# Fitting a nanobody to a bacterial gene transfer agent family protein

The surface this nanobody covers is a mostly helical patch on a bacterial gene transfer agent family protein. A phenylalanine, a valine and several leucines make it largely hydrophobic, with two glutamates alongside.

Target sequence: MSLGPGETPTHPQPRPGREGRSNPARGEAELRVGGEMLVLRPSFAALVAAEGELGPLFALVERAAEGRLGLGEMVGLFWHCLRERPEGLTREDFAEGVAARGLAANAPVLKVLLGQILAGR

Starting nanobody: EVQLVESGGRLVRTGGSLRLSCAASGRTSSIRIMGWFRQAPGKEREVVAAINWRGGSTWHADFVKGRFTISRDNAKNTVYLQMNSLKPEDTAVYYCAALAITGSGGFELYWGQGTQVTVSS

This is the structural model for those sequences.
């Protein structure tokens, strides 16, 4: 609500893994993998990397809407959009964790992430 | 509630040219990306080209680069696909699509009914 006096502090960004919180004002989303709360942020660099691997976002959204977005594509999008990667987290371990969540848990995260991407473009 | 109407599909000879049009109506201010998909018999639908409504950047699939060009007119409600150097493998139904954000922060994908392009030897 109200900040203190006219010297409004800049809130430090939370670190992943302790009490990580996404910031919707920065287009971030949350993803819990293996008990860790990870933050997704579709930065410009993340989007370039994702499109390099997976093709244009327009096509990704189409495949998602048709139920044809594969687990590997979803993992790729999430991986490139991780704001910070915990030390030691490999893409293979991340992929297994995303797969273990199942479609019902992954689909809402995907929807939020895509919405943030579209709102920013 | 965005409505899309494609036009311009017809029979052309190999090496010929054709321009497809897609007029958008309704809540067009919510559109963020428009583009073209195609689907040939027995194949999955594939993205051909896309244009970001804000900023106007474009993307074209590798299989059409140098031959097809997506553009939009000054009214911001119509996109075009200029198709040059047509080949028999370009034969397909071409669909206009629009990706729009909703008032609740979600998104929707709208489709036209498709226009047939047939390229003969």
């Amino acid at each position: 609500m109200s900040l203190g006096p006219g010297e409004t502090p800049t809130h430090p960004q939370p670190r992943p893994g302790r009490e990580g919180r996404s910031n919707p004002a920065r287009g971030e989303a949350e993803l819990r993998v293996g008990g860790e709360m990870l933050v997704l942020r579709p930065s410009f660099a993340a989007l370039v990397a994702a499109e390099g691997e997976l093709g244009p976002l327009f096509a990704l959204v189409e495949r998602a809407a048709e139920g044809r977005l594969g687990l590997g594509e979803m993992v790729g999008l999430f991986w490139h959009c991780l704001r910070e990667r915990p030390e030691g987290l490999t893409r293979e371990d991340f992929a297994e964790g995303v797969a273990a969540r199942g479609l019902a848990a992954n689909a809402p995260v995907l929807k939020v992430l895509l919405g943030q991407i579209l709102a920013g473009r | 509630e965005v409505q899309l109407v494609e036009s311009g599909g017809r029979l052309v000879r190999t090496g010929g040219s054709l321009r497809l049009s897609c007029a958008a109506s309704g809540r067009t201010s919510s559109i963020r990306i428009m583009g073209w998909f195609r689907q040939a018999p027995g194949k999955e639908r594939e993205v051909v080209a896309a244009i970001n409504w804000r900023g106007g950047s474009t993307w074209h699939a590798d299989f059409v680069k140098g031959r097809f060009t997506i553009s939009r007119d000054n009214a911001k409600n119509t996109v075009y696909l200029q198709m040059n150097s047509l080949k028999p493998e370009d034969t397909a139904v071409y669909y206009c699509a629009a990706l729009a954000i909703t008032g609740s922060g979600g998104f929707e994908l709208y489709w036209g009914q498709g226009t047939q392009v047939t390229v003969s030897s």

At the start, the binder's Ile33, Phe37, Ala50, Ala97 and Leu99 surround the target's Phe58. CDR3, the third of the nanobody's binding loops, covers target Val61, Leu114 and Leu118, while framework Arg45 forms salt bridges with target Glu62 and Glu66.

Every edit below is made to the binder, and each mutant is compared with the best design so far. All structures and outcomes here are computed, not measured.

## Leucine 99 to isoleucine

Q: What happens in CDR3 on changing leucine 99 to isoleucine?

A: The mutant ranks higher. Both isomers lie against target Phe58, Val61 and Leu118, but binder Ile33 now also reaches target Leu57, and binder Val47 reaches Phe58. Branching closer to the backbone may let the surfaces settle together more closely. The edit is carried forward.

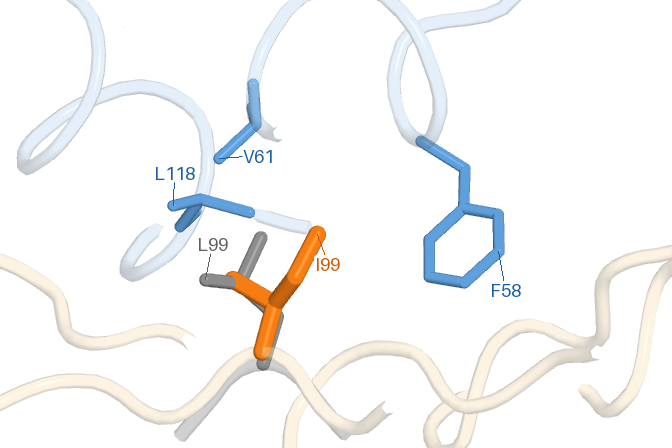
Leucine 99 to isoleucine, with the old side chain gray, the new one orange, and target Phe58, Val61 and Leu118 blue. These views use one predicted model apiece and draw its polar contacts as dashes; a bond that most other predictions lack is treated as absent in the text.

## Arginine 32 to tyrosine

Q: How does the design fare with arginine 32 to tyrosine in CDR1?

A: It ranks far lower. The arginine only grazes target Leu118 and Ala119, yet with tyrosine the binder cannot be placed reliably. Such light contacts do not explain so large a drop. Arg32 stays.

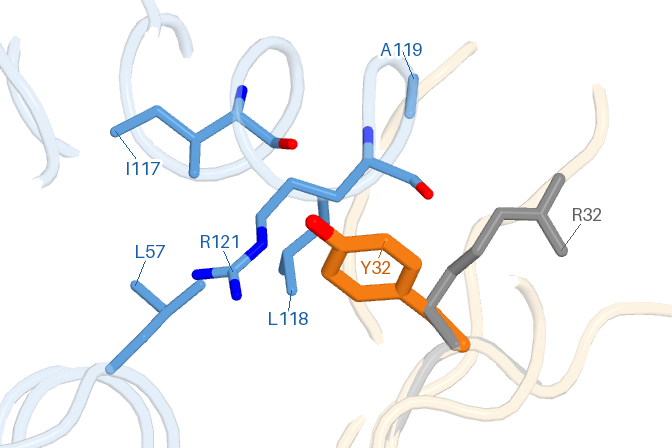
Arginine 32 to tyrosine, overlaid on the earlier pose beside target Leu57, Ile117, Leu118, Ala119 and Arg121.

## Tryptophan 59 to valine

Q: What comes of changing tryptophan 59 to valine in CDR2?

A: This mutant ranks much lower and is set aside. The tryptophan rests against target Pro56, and with valine the modelled complex becomes uncertain. Aromatic rings stack well on proline, and valine probably lacks the reach and surface to stand in.

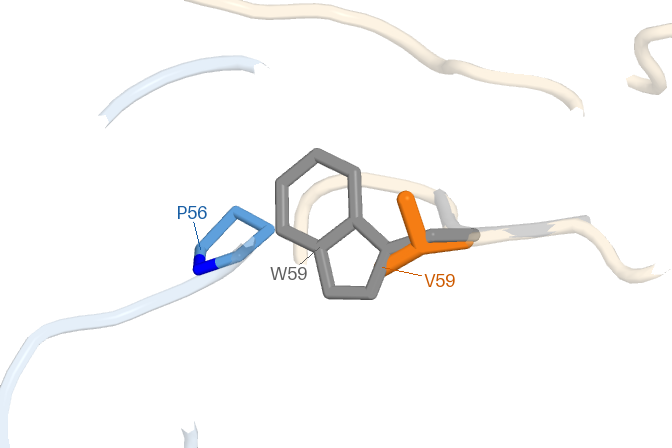
Tryptophan 59 to valine, overlaid on the earlier pose beside target Pro56.

## Methionine 34 to valine and isoleucine 101 to threonine

Q: Where does a mutant land with both methionine 34 to valine and isoleucine 101 to threonine?

A: The pair ranks far lower, and neither edit is kept. Beforehand, binder Met34 brushes target Phe58 and binder Ile101 covers target Leu118 and Ala119; afterwards, no dependable arrangement emerges. Threonine's hydroxyl may suit that nonpolar spot poorly, but either edit could be responsible.

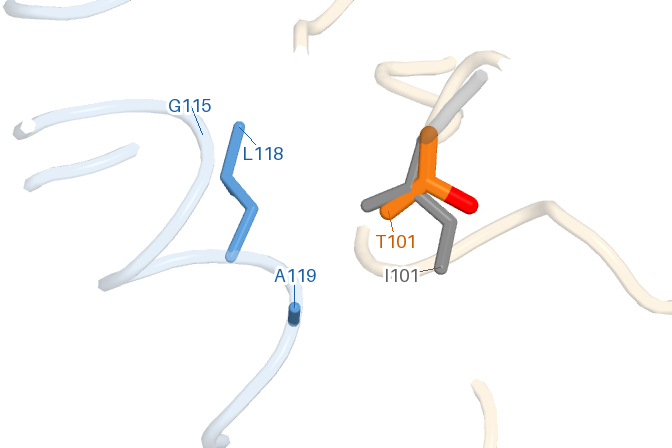
Isoleucine 101 to threonine, overlaid on the earlier pose beside target Gly115, Leu118 and Ala119.

## Tryptophan 59 to leucine

Q: What about tryptophan 59 to leucine?

A: Leucine ranks far lower too, so Trp59 remains. With the ring gone from target Pro56, the binder's position is again uncertain. Valine and leucine together suggest that hydrophobicity is not enough here and that a broad, flat face matters.

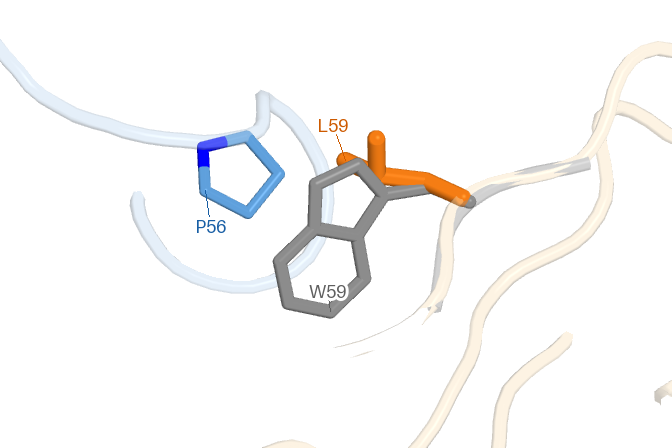
Tryptophan 59 to leucine, overlaid on the earlier pose beside target Pro56.

## Glycine 35 to tyrosine and leucine 109 to asparagine

Q: How do glycine 35 to tyrosine and leucine 109 to asparagine do together?

A: They rank far lower and are dropped. Binder Gly35 sits just within reach of target Phe58, and binder Leu109 leans on target Glu62 and Ala65. The mutant has no trustworthy placement. Tyrosine may crowd Phe58, or asparagine may give up useful nonpolar contact; the pair cannot tell us which.

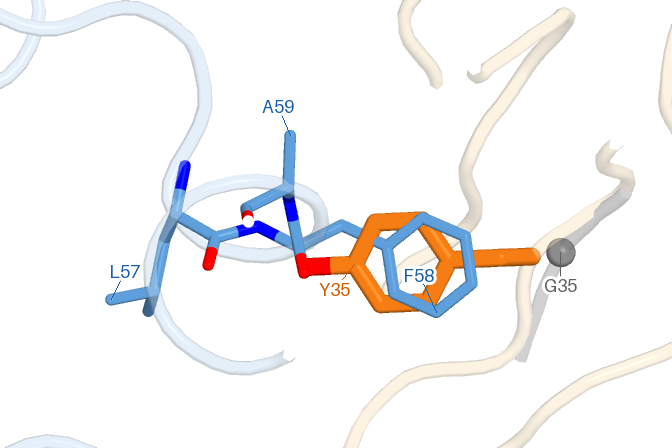
Glycine 35 to tyrosine, overlaid on the earlier pose beside target Leu57, Phe58 and Ala59.

## Isoleucine 99 to tyrosine

Q: What is the effect of isoleucine 99 to tyrosine?

A: The result ranks much lower. Isoleucine nestles among target Phe58, Val61 and Leu118, whereas tyrosine leaves the complex poorly defined. A long ring with a polar tip is probably too much for this hydrophobic space. Ile99 is retained.

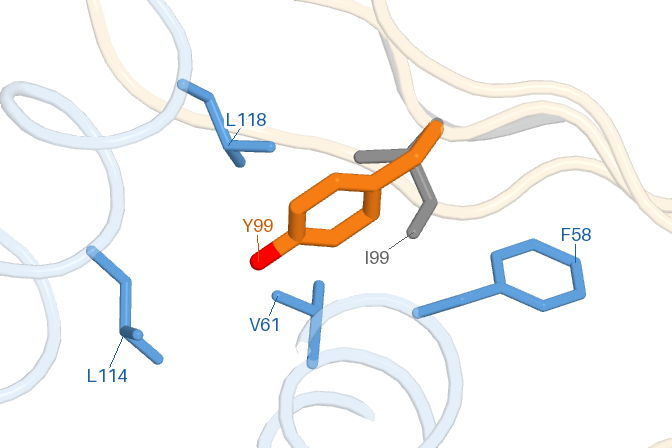
Isoleucine 99 to tyrosine, overlaid on the earlier pose beside target Phe58, Val61, Leu114 and Leu118.

## Alanine 50 to phenylalanine

Q: How does alanine 50 to phenylalanine in CDR2 compare?

A: It ranks lower, and Ala50 stays. Alanine's methyl group already meets target Phe58, and the mutant cannot be positioned with confidence. Two aromatic rings can pair well, but there seems to be little room for that here.

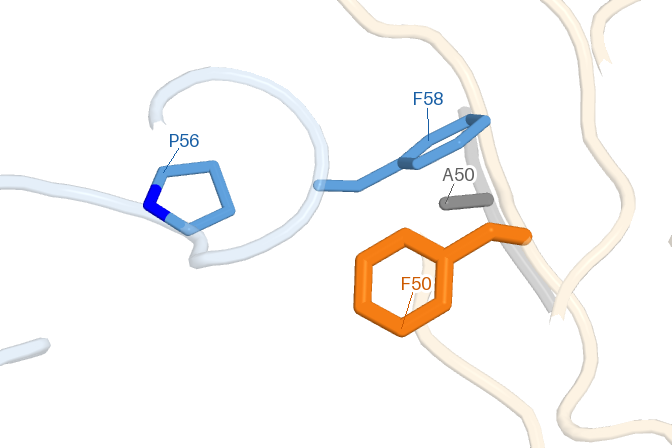
Alanine 50 to phenylalanine, with target Pro56 and Phe58.

## Isoleucine 101 to leucine

Q: What follows from isoleucine 101 to leucine in CDR3?

A: This mutant ranks far higher and becomes the best design so far. Leucine keeps isoleucine's contacts with target Leu118 and Ala119, and binder Phe107 gains one with target Gly115. Glycine leaves an open spot on a helix, and the new branching may help the loop settle into it.

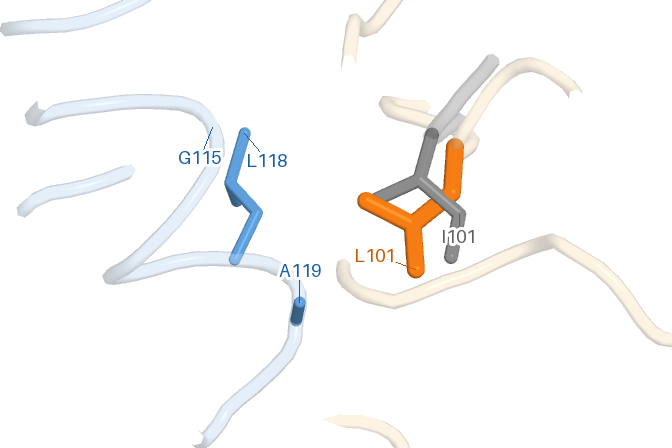
Isoleucine 101 to leucine, with target Gly115, Leu118 and Ala119.

## Isoleucine 33 to tyrosine and leucine 109 to valine

Q: What happens when isoleucine 33 to tyrosine joins leucine 109 to valine?

A: Together they rank higher, and both are carried forward. Binder position 33 keeps target Phe58 and Leu118 but loses Leu57, while position 109 keeps target Glu62 but loses Ala65. The tyrosine ring may fit its remaining partners better, though the contacts do not explain the gain and neither edit can be credited alone.

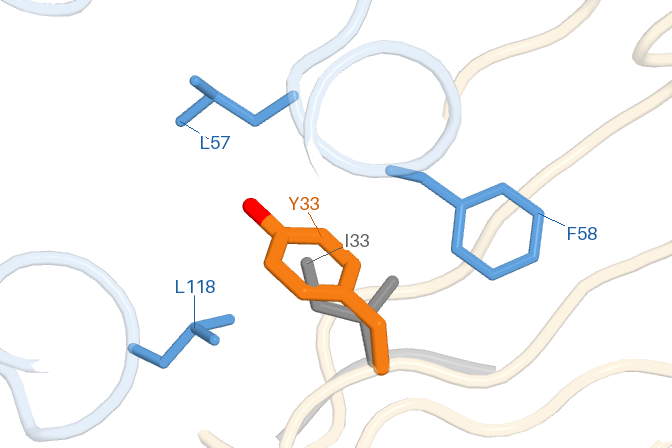
Isoleucine 33 to tyrosine, with target Leu57, Phe58 and Leu118.

## Isoleucine 99 to leucine

Q: With those edits in place, how does isoleucine 99 to leucine fare?

A: Restoring the starting residue ranks far lower. Either isomer touches target Phe58, Val61 and Leu118, but with leucine, binder Phe107 loses target Gly115. As in the first mutant, the shape at position 99 seems to influence how other side chains sit. Isoleucine stays.

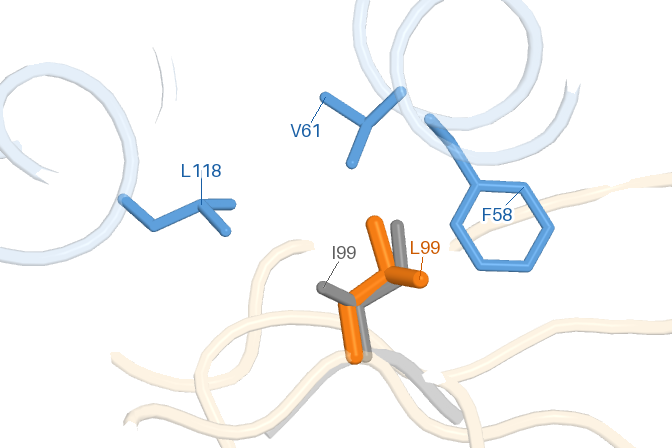
Isoleucine 99 to leucine, with target Phe58, Val61 and Leu118.

## Methionine 34 to tyrosine and leucine 101 to histidine

Q: What do methionine 34 to tyrosine and leucine 101 to histidine do in combination?

A: The mutant ranks far lower and is discarded. Binder Met34 skims target Phe58 and binder Leu101 covers target Leu118 and Ala119, but their replacements have no reliable predicted contacts. Histidine, like threonine, may be too polar for position 101, although both come paired with an edit at 34.

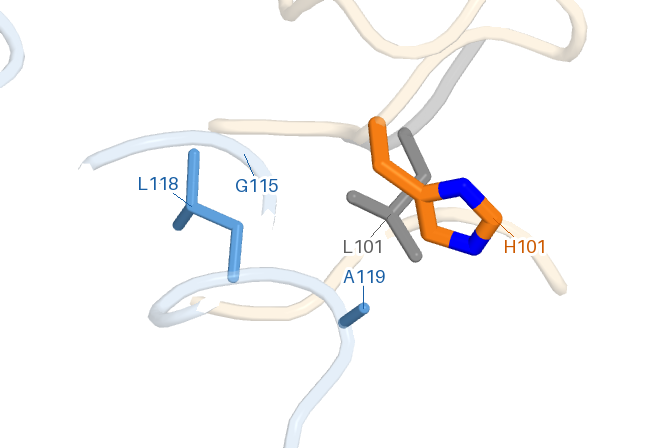
Leucine 101 to histidine, with target Gly115, Leu118 and Ala119.

## Glycine 105 to leucine

Q: Where does glycine 105 to leucine in CDR3 leave the design?

A: It ranks about the same. Glycine has no consistent partner, while leucine reaches target Gly115 and Gln116. Added contact evidently need not improve a design, perhaps because it is offset by constraining the loop. Gly105 is kept.

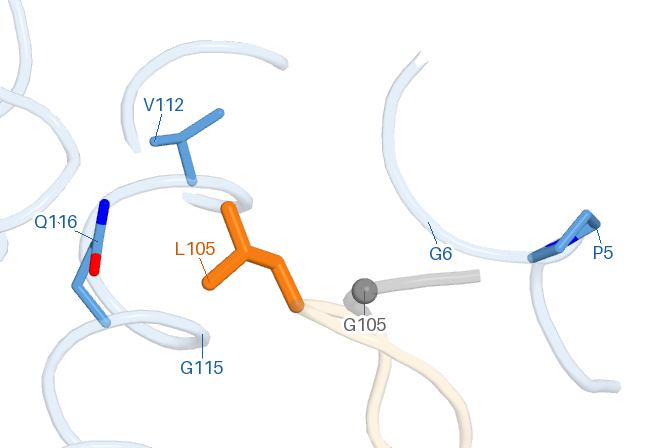
Glycine 105 to leucine, with target Pro5, Gly6, Val112, Gly115 and Gln116.

## Methionine 34 to tryptophan

Q: How does methionine 34 to tryptophan do on its own?

A: Tryptophan ranks lower, so Met34 remains. Both residues only brush target Phe58, and binder Tyr33 even gains target Leu57, so the contacts do not account for the drop. This side chain usually points into a nanobody's core, where extra bulk could disturb CDR1.

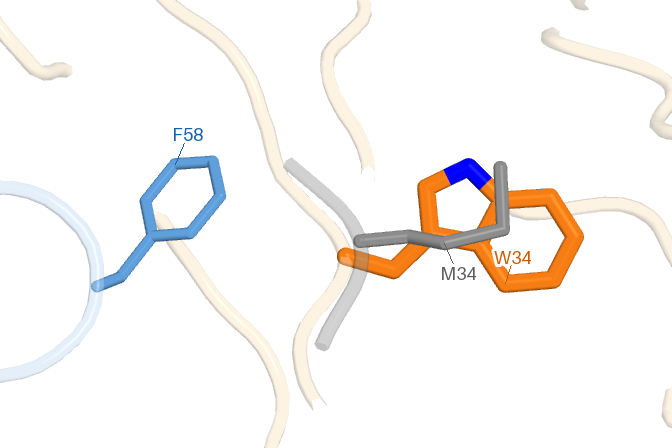
Methionine 34 to tryptophan, with target Phe58.

## Leucine 101 to methionine

Q: What results from leucine 101 to methionine?

A: The two designs rank roughly level, and leucine stays. Methionine covers target Leu118 and Ala119 just as leucine does. Both are nonpolar and, unlike isoleucine, unbranched next to the backbone, which may be what this spot prefers.

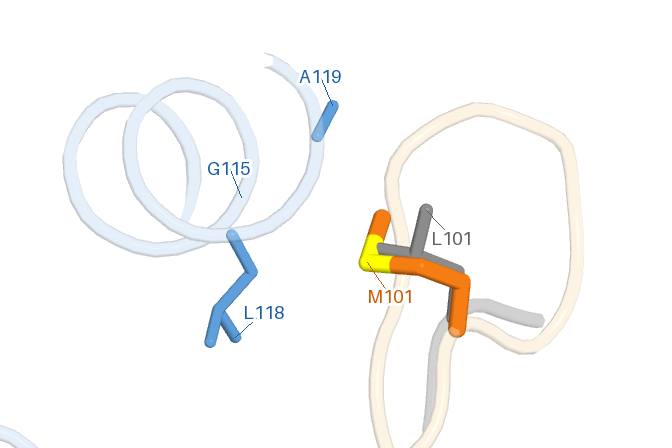
Leucine 101 to methionine, with target Gly115, Leu118 and Ala119.

## Serine 104 to arginine

Q: How does the design respond to serine 104 to arginine in CDR3?

A: Its rank is essentially unchanged. Neither residue makes lasting contact with the target, so the added charge presumably faces solvent. The edit is not kept.

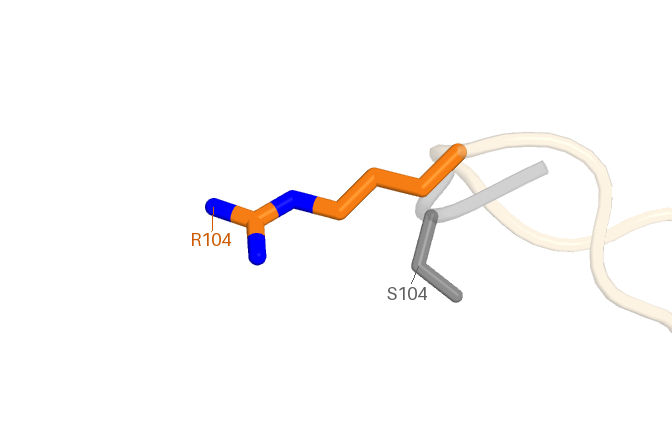
Serine 104 to arginine, with no target residue near enough to draw.

## The resulting design

The best design overall combines isoleucine 33 to tyrosine, leucine 99 to isoleucine, isoleucine 101 to leucine and leucine 109 to valine. It ranks far higher than the start, and its interface is confidently predicted.

Final nanobody: EVQLVESGGRLVRTGGSLRLSCAASGRTSSIRYMGWFRQAPGKEREVVAAINWRGGSTWHADFVKGRFTISRDNAKNTVYLQMNSLKPEDTAVYYCAAIALTGSGGFEVYWGQGTQVTVSS

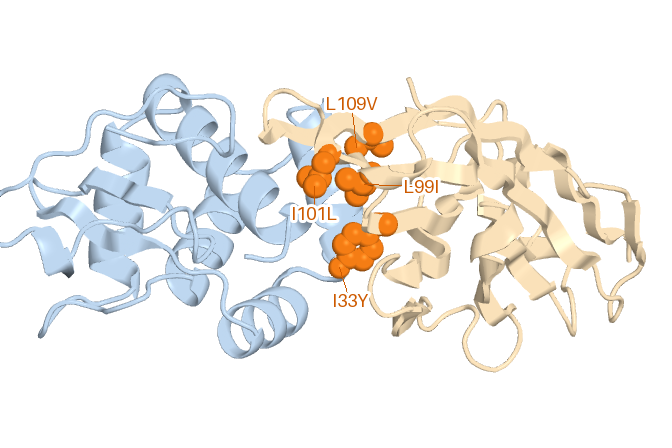
The whole final complex, target pale blue and binder pale orange, with side chains that differ from the start as orange spheres.

## What this target wants from a binder

The predictions favor a closely fitted hydrophobic cover over target Phe58 and Leu118. On the binder, that means isoleucine at 99 and leucine or methionine at 101, with Phe107 lying against the target helix at Gly115. Binder Tyr33 and Val109 are favored as a pair.

Around this core, the favored design keeps Trp59 against target Pro56. Its Arg32 and Arg54 form hydrogen bonds to the backbone of target Leu118 and Ala119 respectively, and its Arg45 pairs with target Glu62 and Glu66. Of these arginines, only Arg32 is tested by an edit.

The predictions disfavor aromatic bulk at binder positions 34, 50 and 99, tyrosine at 32, and smaller aliphatic residues at 59. Paired edits also suggest, less firmly, avoiding bulk at 35 and polar side chains at 101 and 109.